# Reshaping a minibinder for lumazine synthase

The target was 6,7-dimethyl-8-ribityllumazine synthase from a Parcubacteria group bacterium.

Target sequence: MQIIEQEKRKIFDAGRLKVGIVVSRFNYEITEKLLGGALATLGEYNVQEKNIKVLTVAGSVETPFALQKLAKTKKYHCLVALGAVIKGETDHYTYVCKMAQEGVLRVMLDYSIPIGFGILMTETLEQARARAGSGGSAVSAALELTKIKV

Starting minibinder: MSVKEKGKAILKKTGDKKEAEKFFERILRIFLSVINKGYSSYYGYDYDYYGYGPYYNFKSLKEFYQEKKEQYKEFLKENKSQ

Predicted structure:
């Protein structure tokens, strides 16, 4: 997955931006890799370590609440949601995915705060492993949204 | 692309070894900051919920940190003459 392509095109200096990350603990093999990619990408954009906040939640259903709490502080320019929901793990896969997706969207719109969506929703663990490097893409998406001007 | 390759690209683009070094050091500081602070659970620490111990110690992040630190050492070795 090379959405960024690591080309010269879109890396900009985000050295003044404050970023909040919510990462779920379920499927930690996957979600730690998502977090690692996210942190590396924040560094590429020059985000400073003091401006990065990382919170954990048990699962992706809890993610929108944590995001809302961060948004309400008004301290963050953008947020990033990281997680992994794998169909074989839960009898309620569709509901978990729907709650996470709709909750994240609601926080983003209600608080007018960019949120990079890095919650993997896959049929199998192998599919999640193949996408575990995508945390940086969620960071890039969030950062680019902070640049929207009207 | 590895942090080593990105550092090399910075050096090639800028001609400035110190800018590449700042990049590596920033990456390492970010990882170390997260690892050392732990991360704050909003609802306290849910350490009784399956596997609270291992990933609270950030085993994978520590491995990523060491990998990037080694890549920085390799960059420095390959660019000693600058």
């Amino acid at each position: 997955m090379q959405i960024i392509e690591q080309e010269k095109r879109k890396i900009f200096d985000a050295g003044r931006l404050k970023v909040g990350i919510v990462v779920s603990r379920f499927n930690y093999e996957i979600t730690e890799k998502l977090l690692g990619g996210a942190l590396a990408t924040l560094g590429e954009y020059n985000v400073q370590e003091k401006n990065i906040k990382v919170l954990t939640v048990a699962g992706s259903v809890e993610t929108p609440f944590a995001l809302q709490k961060l948004a309400k502080t008004k301290k963050y320019h953008c947020l990033v949601a990281l997680g992994a929901v794998i169909k074989g793990e839960t009898d309620h896969y569709t509901y978990v995915c729907k709650m996470a997706q709709e909750g994240v969207l609601r926080v983003m719109l209600d608080y007018s705060i960019p949120i990079g969506f890095g919650i993997l929703m896959t049929e199998t663990l192998e599919q999640a492993r193949a996408r575990a490097g995508s945390g940086g893409s969620a960071v890039s998406a969030a950062l680019e949204l902070t640049k929207i001007k009207v | 692309m590895s942090v080593k390759e990105k550092g090399k690209a910075i050096l090639k683009k800028t001609g400035d070894k110190k800018e590449a070094e700042k990049f590596f050091e920033r990456i390492l500081r970010i990882f170390l900051s997260v690892i050392n602070k732990g991360y704050s659970s909003y609802y306290g620490y849910d350490y009784d919920y399956y596997g609270y111990g291992p990933y609270y110690n950030f085993k994978s992040l520590k491995e990523f940190y060491q990998e990037k630190k080694e890549q920085y050492k390799e960059f420095l070795k390959e660019n000693k003459s600058q």

Every structure and outcome here came from comparing computer predictions, and none was measured.

## Y49W+Y55M+Y56M

This variant ranked about level with the starting design, which remained the incumbent. On the binder's long loop, Tyr55 had rested against the target's Arg25 and Tyr28, whereas Met55 only grazed Arg25. Next door, Met56 kept the Arg25 contact and added Val23 and Glu32. Trp49 found no lasting partner, and binder Ser60 lost its hydrogen bond to Glu32. Perhaps the gains and losses cancelled.

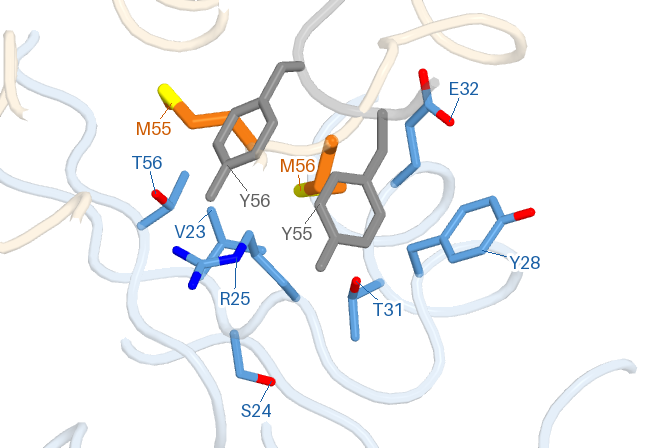
Y55M and Y56M near target Val23, Arg25, Tyr28 and Glu32, with old side chains gray, new ones orange and target residues blue. Here and below, any dashes link polar atoms that lie close in one sampled model; the text counts only contacts that most of the models share.

## D46E+F58Y+L61N

Here we got a far poorer predicted binder, with no reliable placement on the target. The binder's Asp46 and Phe58 had made little or no contact, but Leu61, in its third helix, had lain against the target's Leu35 and Leu39. Putting a polar amide on that oily patch was the likeliest culprit, though it was not tested alone.

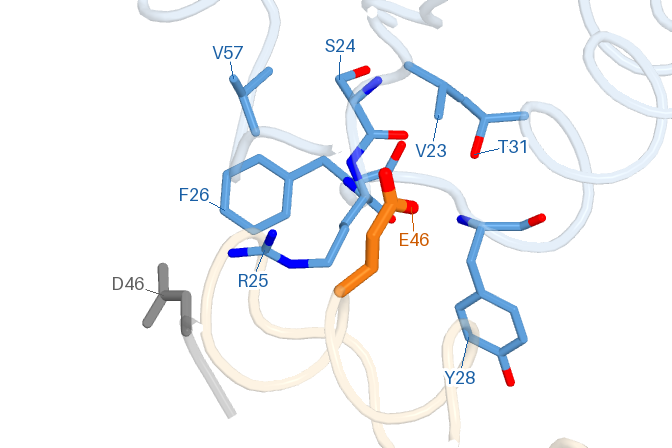
D46E overlaid on the incumbent's pose, near target Arg25, Phe26 and Tyr28.

## Y42H+Y55H+F64A

These changes outperformed the starting design in silico, and the variant became the incumbent. In the binder's loop, His55 kept a flat ring against the target's Arg25 and Tyr28, while neither residue at position 42 made steady contact. In the third helix, alanine gave up the contacts of Phe64 with target Lys33 and Gly36.

The binder shifted, and its Ser60 lost a hydrogen bond to Glu32. Removing a bulky ring may have allowed a better seating, but the contacts themselves did not explain the gain.

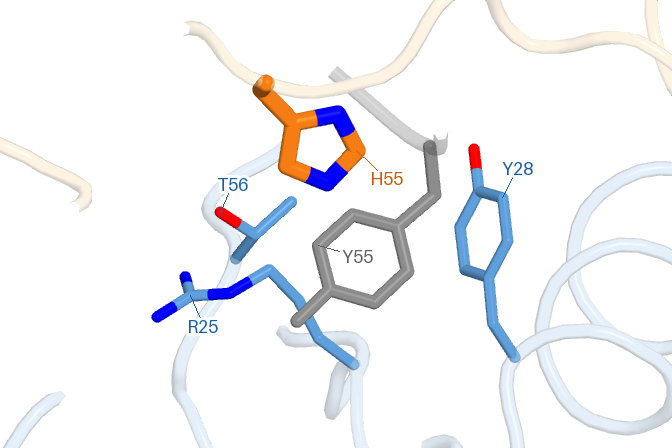
Y55H, with the two binders overlaid, beside target Arg25, Tyr28 and Thr56.

## I30K+Y56Q+F58N

The trio was computed to be strongly unfavorable, leaving the binder's position uncertain. Ile30, in the binder's second helix, had nestled among target Leu39, Glu49 and Ile52. Lysine might pair with the glutamate, but it would also bring charge to a hydrophobic patch. The polar loop replacements removed rings that had touched target Arg25, Tyr28 and Glu32, so the blame could have been shared.

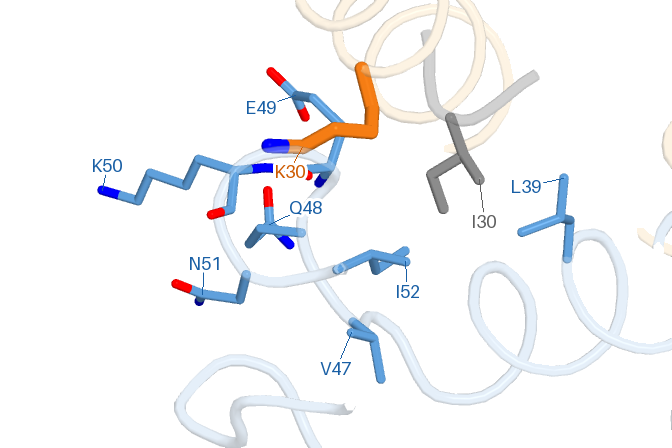
I30K overlaid on the incumbent's pose, near target Leu39, Glu49 and Ile52.

## R26N+I30V+F31L

This variant was a better predicted binder and took over as incumbent. All the changes shortened side chains on the second helix. Arg26 had hydrogen-bonded to the target's Asn46 and the backbone of Gly43; Asn26 bonded to the backbones of Gly43 and Val47, a job well suited to a small amide. Val30 kept the same partners as isoleucine. Leu31 held on to target Leu39 but let go of Gly36 and Ala40.

The pose moved again. Binder Tyr39 gained contact with target Val23 and a hydrogen bond to Tyr28, and binder Ile27 reached Glu44. In exchange, binder Arg29 lost its salt bridge to Glu49, and Val34 left target Val54. A slimmer helix face plausibly fitted better, although no single change could claim the credit.

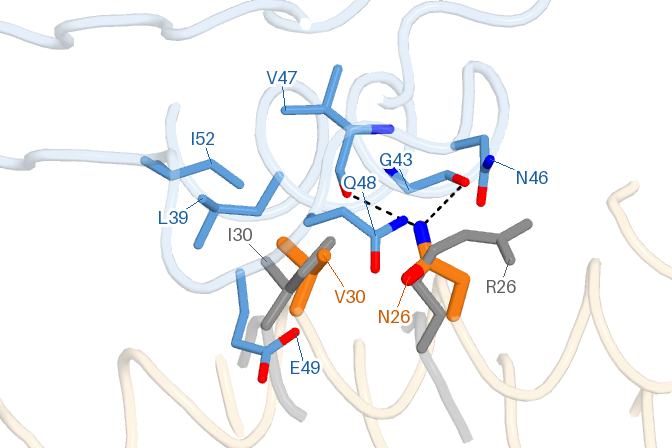
R26N and I30V beside target Leu39, Gly43, Val47, Glu49 and Ile52.

## R29K+S60G+K68Y

The result ranked far worse than the incumbent. Binder Lys29 still touched target Glu49, and Tyr68 leaned more fully on Ala40 than lysine had. Gly60, in the third helix, kept the backbone hydrogen bond to target Glu32 but lost serine's packing against Glu32 and Lys33. Other contacts slipped too, including binder Leu61 on target Leu39. Glycine's flexibility may have loosened that helix.

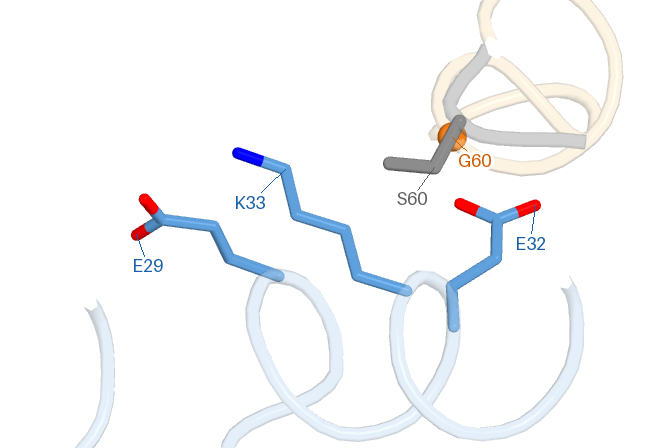
S60G beside target Glu29, Glu32 and Lys33.

## I27F+Y43F+F58I

This combination was predicted to be very harmful, and no dependable complex emerged. Binder Ile27 had sat against the target helix at Ala40, Gly43 and Glu44, where a phenyl ring may have been too bulky. In the loop, Y43F removed the hydroxyl from a residue touching target Lys69, while Phe58 had only brushed Tyr28 and Glu32.

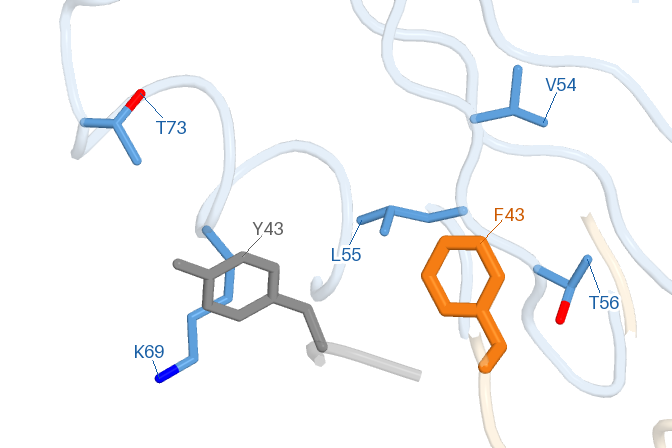
Y43F overlaid on the incumbent's pose, near target Leu55, Thr56 and Lys69.

## I27F+S33E+Y39T

The variant underperformed badly in silico and found no convincing pose. Besides repeating Phe27, it put a negative charge at binder position 33, where serine had touched target Glu49. It also removed binder Tyr39, which had spanned target Val23, Tyr28, Leu35, Val54 and Thr56. Crowding, repulsion and lost packing were all plausible causes.

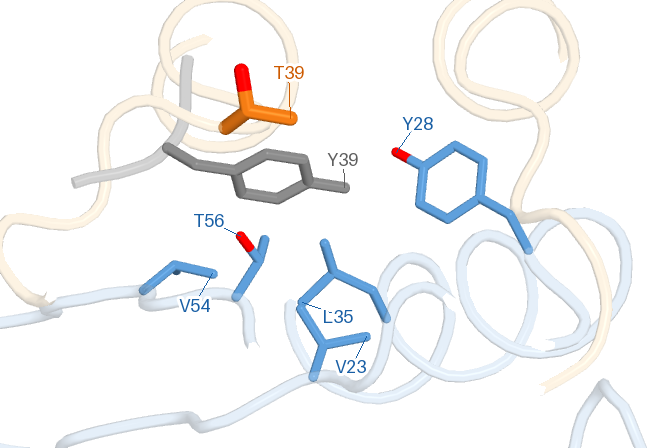
Y39T overlaid on the incumbent's pose, among target Val23, Tyr28, Leu35, Val54 and Thr56.

## V3R+K6L+Y56L

These changes ranked much worse, with no trustworthy binding mode. In the binder's first helix, Val3 had just reached target Glu44, while Lys6 had formed a salt bridge with it that leucine could not make. In the loop, Leu56 replaced a ring that had rested on target Tyr28. Either loss may have mattered, and the new arginine evidently did not compensate.

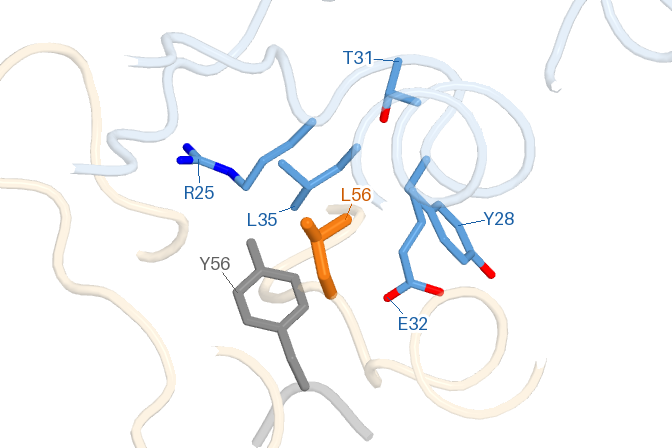
Y56L near target Arg25, Tyr28, Glu32 and Leu35.

## N26Y+Y39I+Y43F

The computed effect was severely unfavorable, and the binder could not be placed with confidence. A large ring displaced binder Asn26, the amide that had bonded to the target backbone at Gly43 and Val47. Ile39 was hydrophobic, but it lacked tyrosine's reach and its hydroxyl for bonding to target Tyr28. With the hydroxyl near target Lys69 also gone, the causes could not be separated.

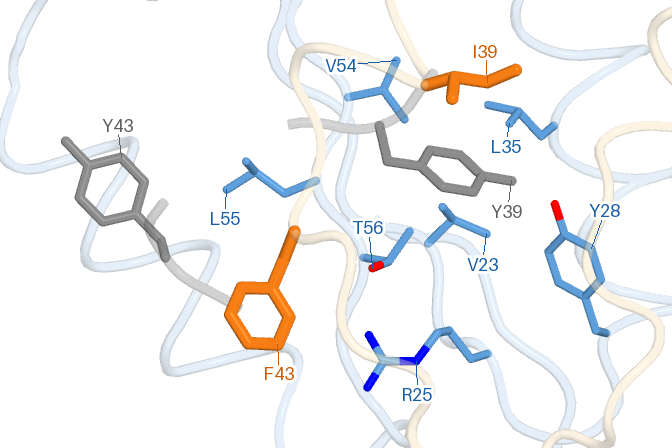
Y39I and Y43F overlaid on the incumbent's pose, near target Val23, Tyr28, Val54 and Thr56.

## S41T+Y43E+K68Y

This was a poorer predicted binder than the incumbent, although each new side chain found a partner. Binder Thr41 met target Thr56, where serine had only skimmed Leu55. Glu43 traded tyrosine's contact with target Lys69 for a salt bridge to Lys53, and Tyr68 settled on Ala40.

Meanwhile, binder Asn26 exchanged its bonds to the target backbone for one to Asn46, and binder Ser40 stopped packing against Lys53. The new contacts apparently did not repay what was disturbed.

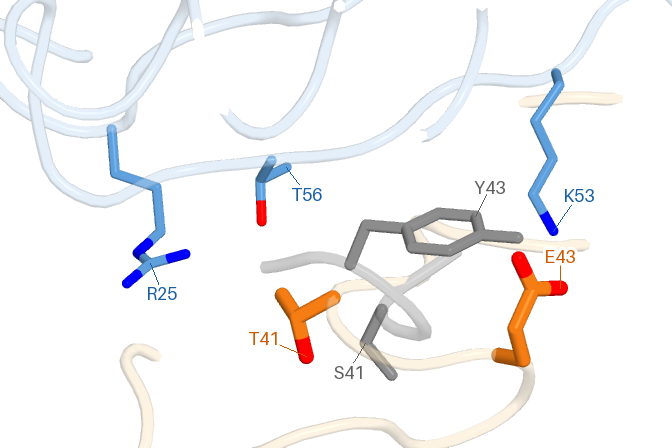
S41T and Y43E, with the two binders overlaid, near target Arg25, Lys53 and Thr56.

## S33H+S41V+L61E

Predicted binding suffered greatly, and no credible pose remained. The binder's small serines, beside target Glu49 and Leu55, both gained bulk. More suspect was Glu61, which put a negative charge where leucine had packed against target Leu35, Leu39 and the already acidic Glu32. That echoed the earlier variant with asparagine at this position.

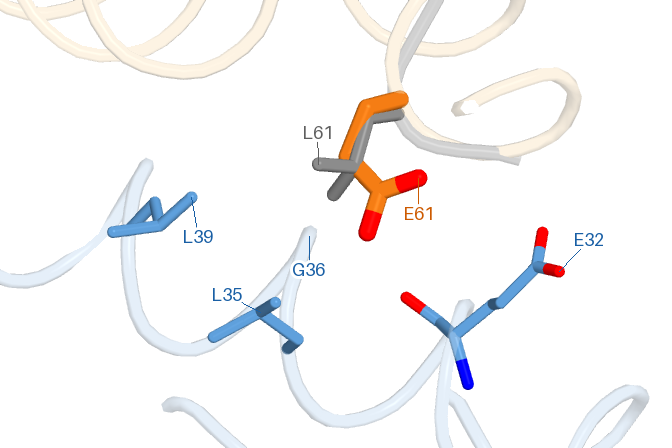
L61E beside target Glu32, Leu35, Gly36 and Leu39.

## I27V+Y56D+F58Y

The variant underperformed the incumbent in silico. Binder Val27 still met target Ala40, Gly43 and Glu44, and Tyr58 remained as peripheral as phenylalanine. Asp56, however, lost the contact with target Tyr28. The pose shifted, bringing binder Val30 onto Gly43 but taking binder Tyr39 away from Val23 and Tyr28, hydrogen bond included. That weakened hold around Tyr28 offered a reasonable explanation.

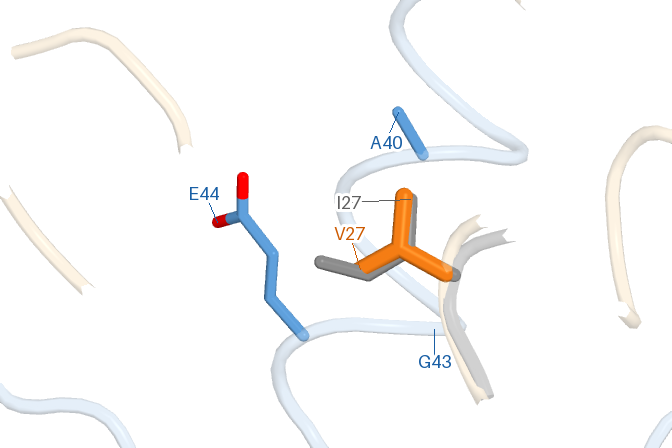
I27V against target Ala40, Gly43 and Glu44.

## I27L+R29Y+Y52R

Together these were predicted to do serious harm, and the docking became unreliable. Leucine has isoleucine's size but branches differently, which may have spoiled the fit against target Ala40, Gly43 and Glu44. Binder Tyr29 removed a positive charge beside target Glu49. The loop's Tyr52 had no lasting target contact, so any effect of replacing it was hard to read.

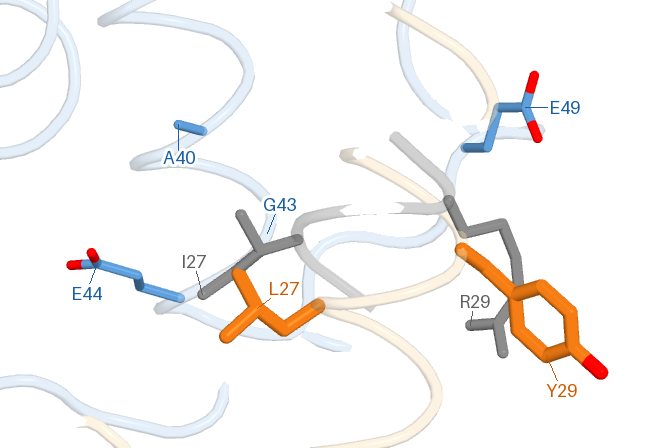
I27L and R29Y near target Ala40, Gly43, Glu44 and Glu49.

## F23T+I27V+Y39M

This variant ranked below the incumbent. On the second helix, Thr23 and Val27 kept their predecessors' target partners, but binder Lys6 lost its salt bridge to Glu44. Met39 retained target Val54 and Thr56 while surrendering Val23, Tyr28 and Leu35. Binder Ser40 gained hydrogen bonds to target Lys53 and Thr56, and His42 reached Phe65, yet these seemed too little to offset the losses.

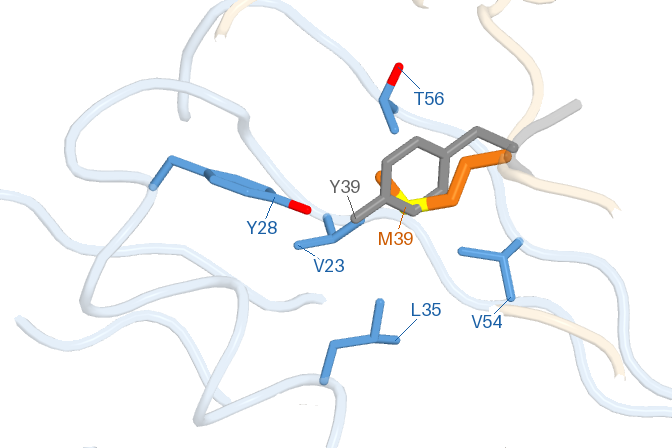
Y39M among target Val23, Tyr28, Leu35, Val54 and Thr56.

## F23K+Y56F+L61N

The changes produced a much poorer predicted binder, without a well-defined pose. Binder Lys23 might have suited target Glu44, which phenylalanine had touched, and Phe56 preserved a ring to face target Tyr28. But Asn61 again took leucine away from the target's Leu35 and Leu39, strengthening the suspicion that this site needed a hydrophobic partner.

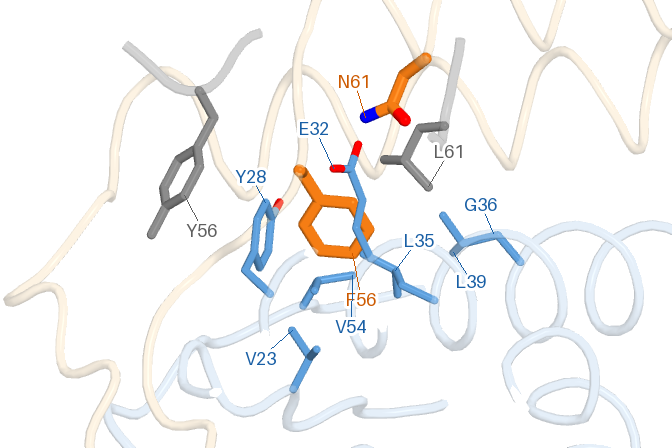
Y56F and L61N overlaid on the incumbent's pose, near target Tyr28, Glu32, Leu35 and Leu39.

## I27V+F58I+K59M

This set was computed to be highly unfavorable, though local contacts looked intact. Binder Val27 kept its partners, Met59 preserved lysine's backbone hydrogen bond to target Glu32, and Ile58 added one of its own. Farther away, binder Val30 gained Gly43, but Tyr39 lost target Val23 and Thr56, and Ser40 lost its packing on Lys53. A loosened loop may have contributed, without fully explaining so large a drop.

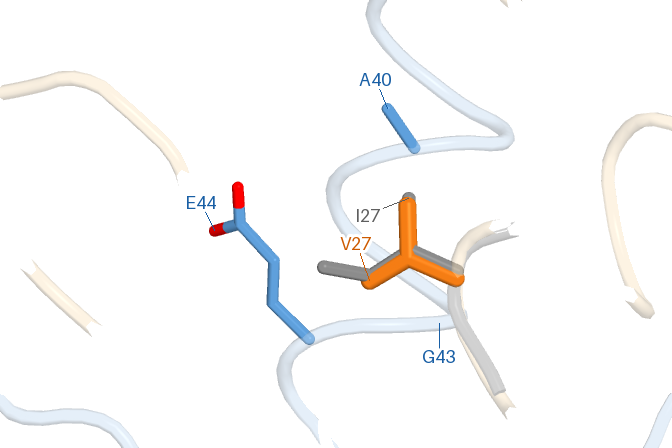
I27V beside target Ala40, Gly43 and Glu44.

## The resulting design

The best design combined Y42H+Y55H+F64A with R26N+I30V+F31L. It ranked better than the start and had a confidently predicted interface.

Its sequence: MSVKEKGKAILKKTGDKKEAEKFFENILRVLLSVINKGYSSHYGYDYDYYGYGPHYNFKSLKEAYQEKKEQYKEFLKENKSQ

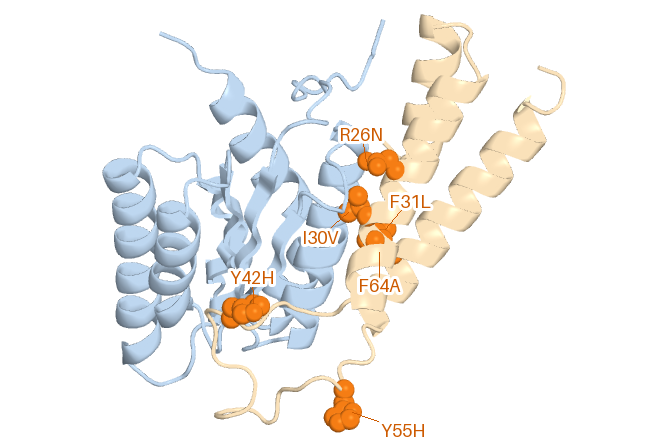
The whole final complex, with the target pale blue, the binder pale orange and side chains that differ from the start as orange spheres.

## What this target wants

Because changes always came in groups, these preferences remained inferences. The predictions favored medium-sized aliphatic side chains along the target helix from Leu35 to Glu44: binder Ile27 over Ala40 and Gly43, and Val30, Leu31, Val34 and Leu61 around Leu39. They also favored binder Tyr39, with its ring across target Val23, Leu35, Val54 and Thr56 and a hydrogen bond to Tyr28.

Around that core, the preferred design paired binder Lys6 with target Glu44 and Asn26 with the backbone of Gly43 and Val47. The backbone of binder Ser40 bonded to target Val54, and that of positions 59 to 61 to Glu32. Phe64 proved dispensable in the combination tried.

The predictions argued against polar or charged residues at binder position 61, lysine at 30, and replacing Ile27 or Tyr39, even with other hydrophobic residues. Above all, they favored a compact fit that kept Tyr39 seated over extra contacts that disturbed the existing ones.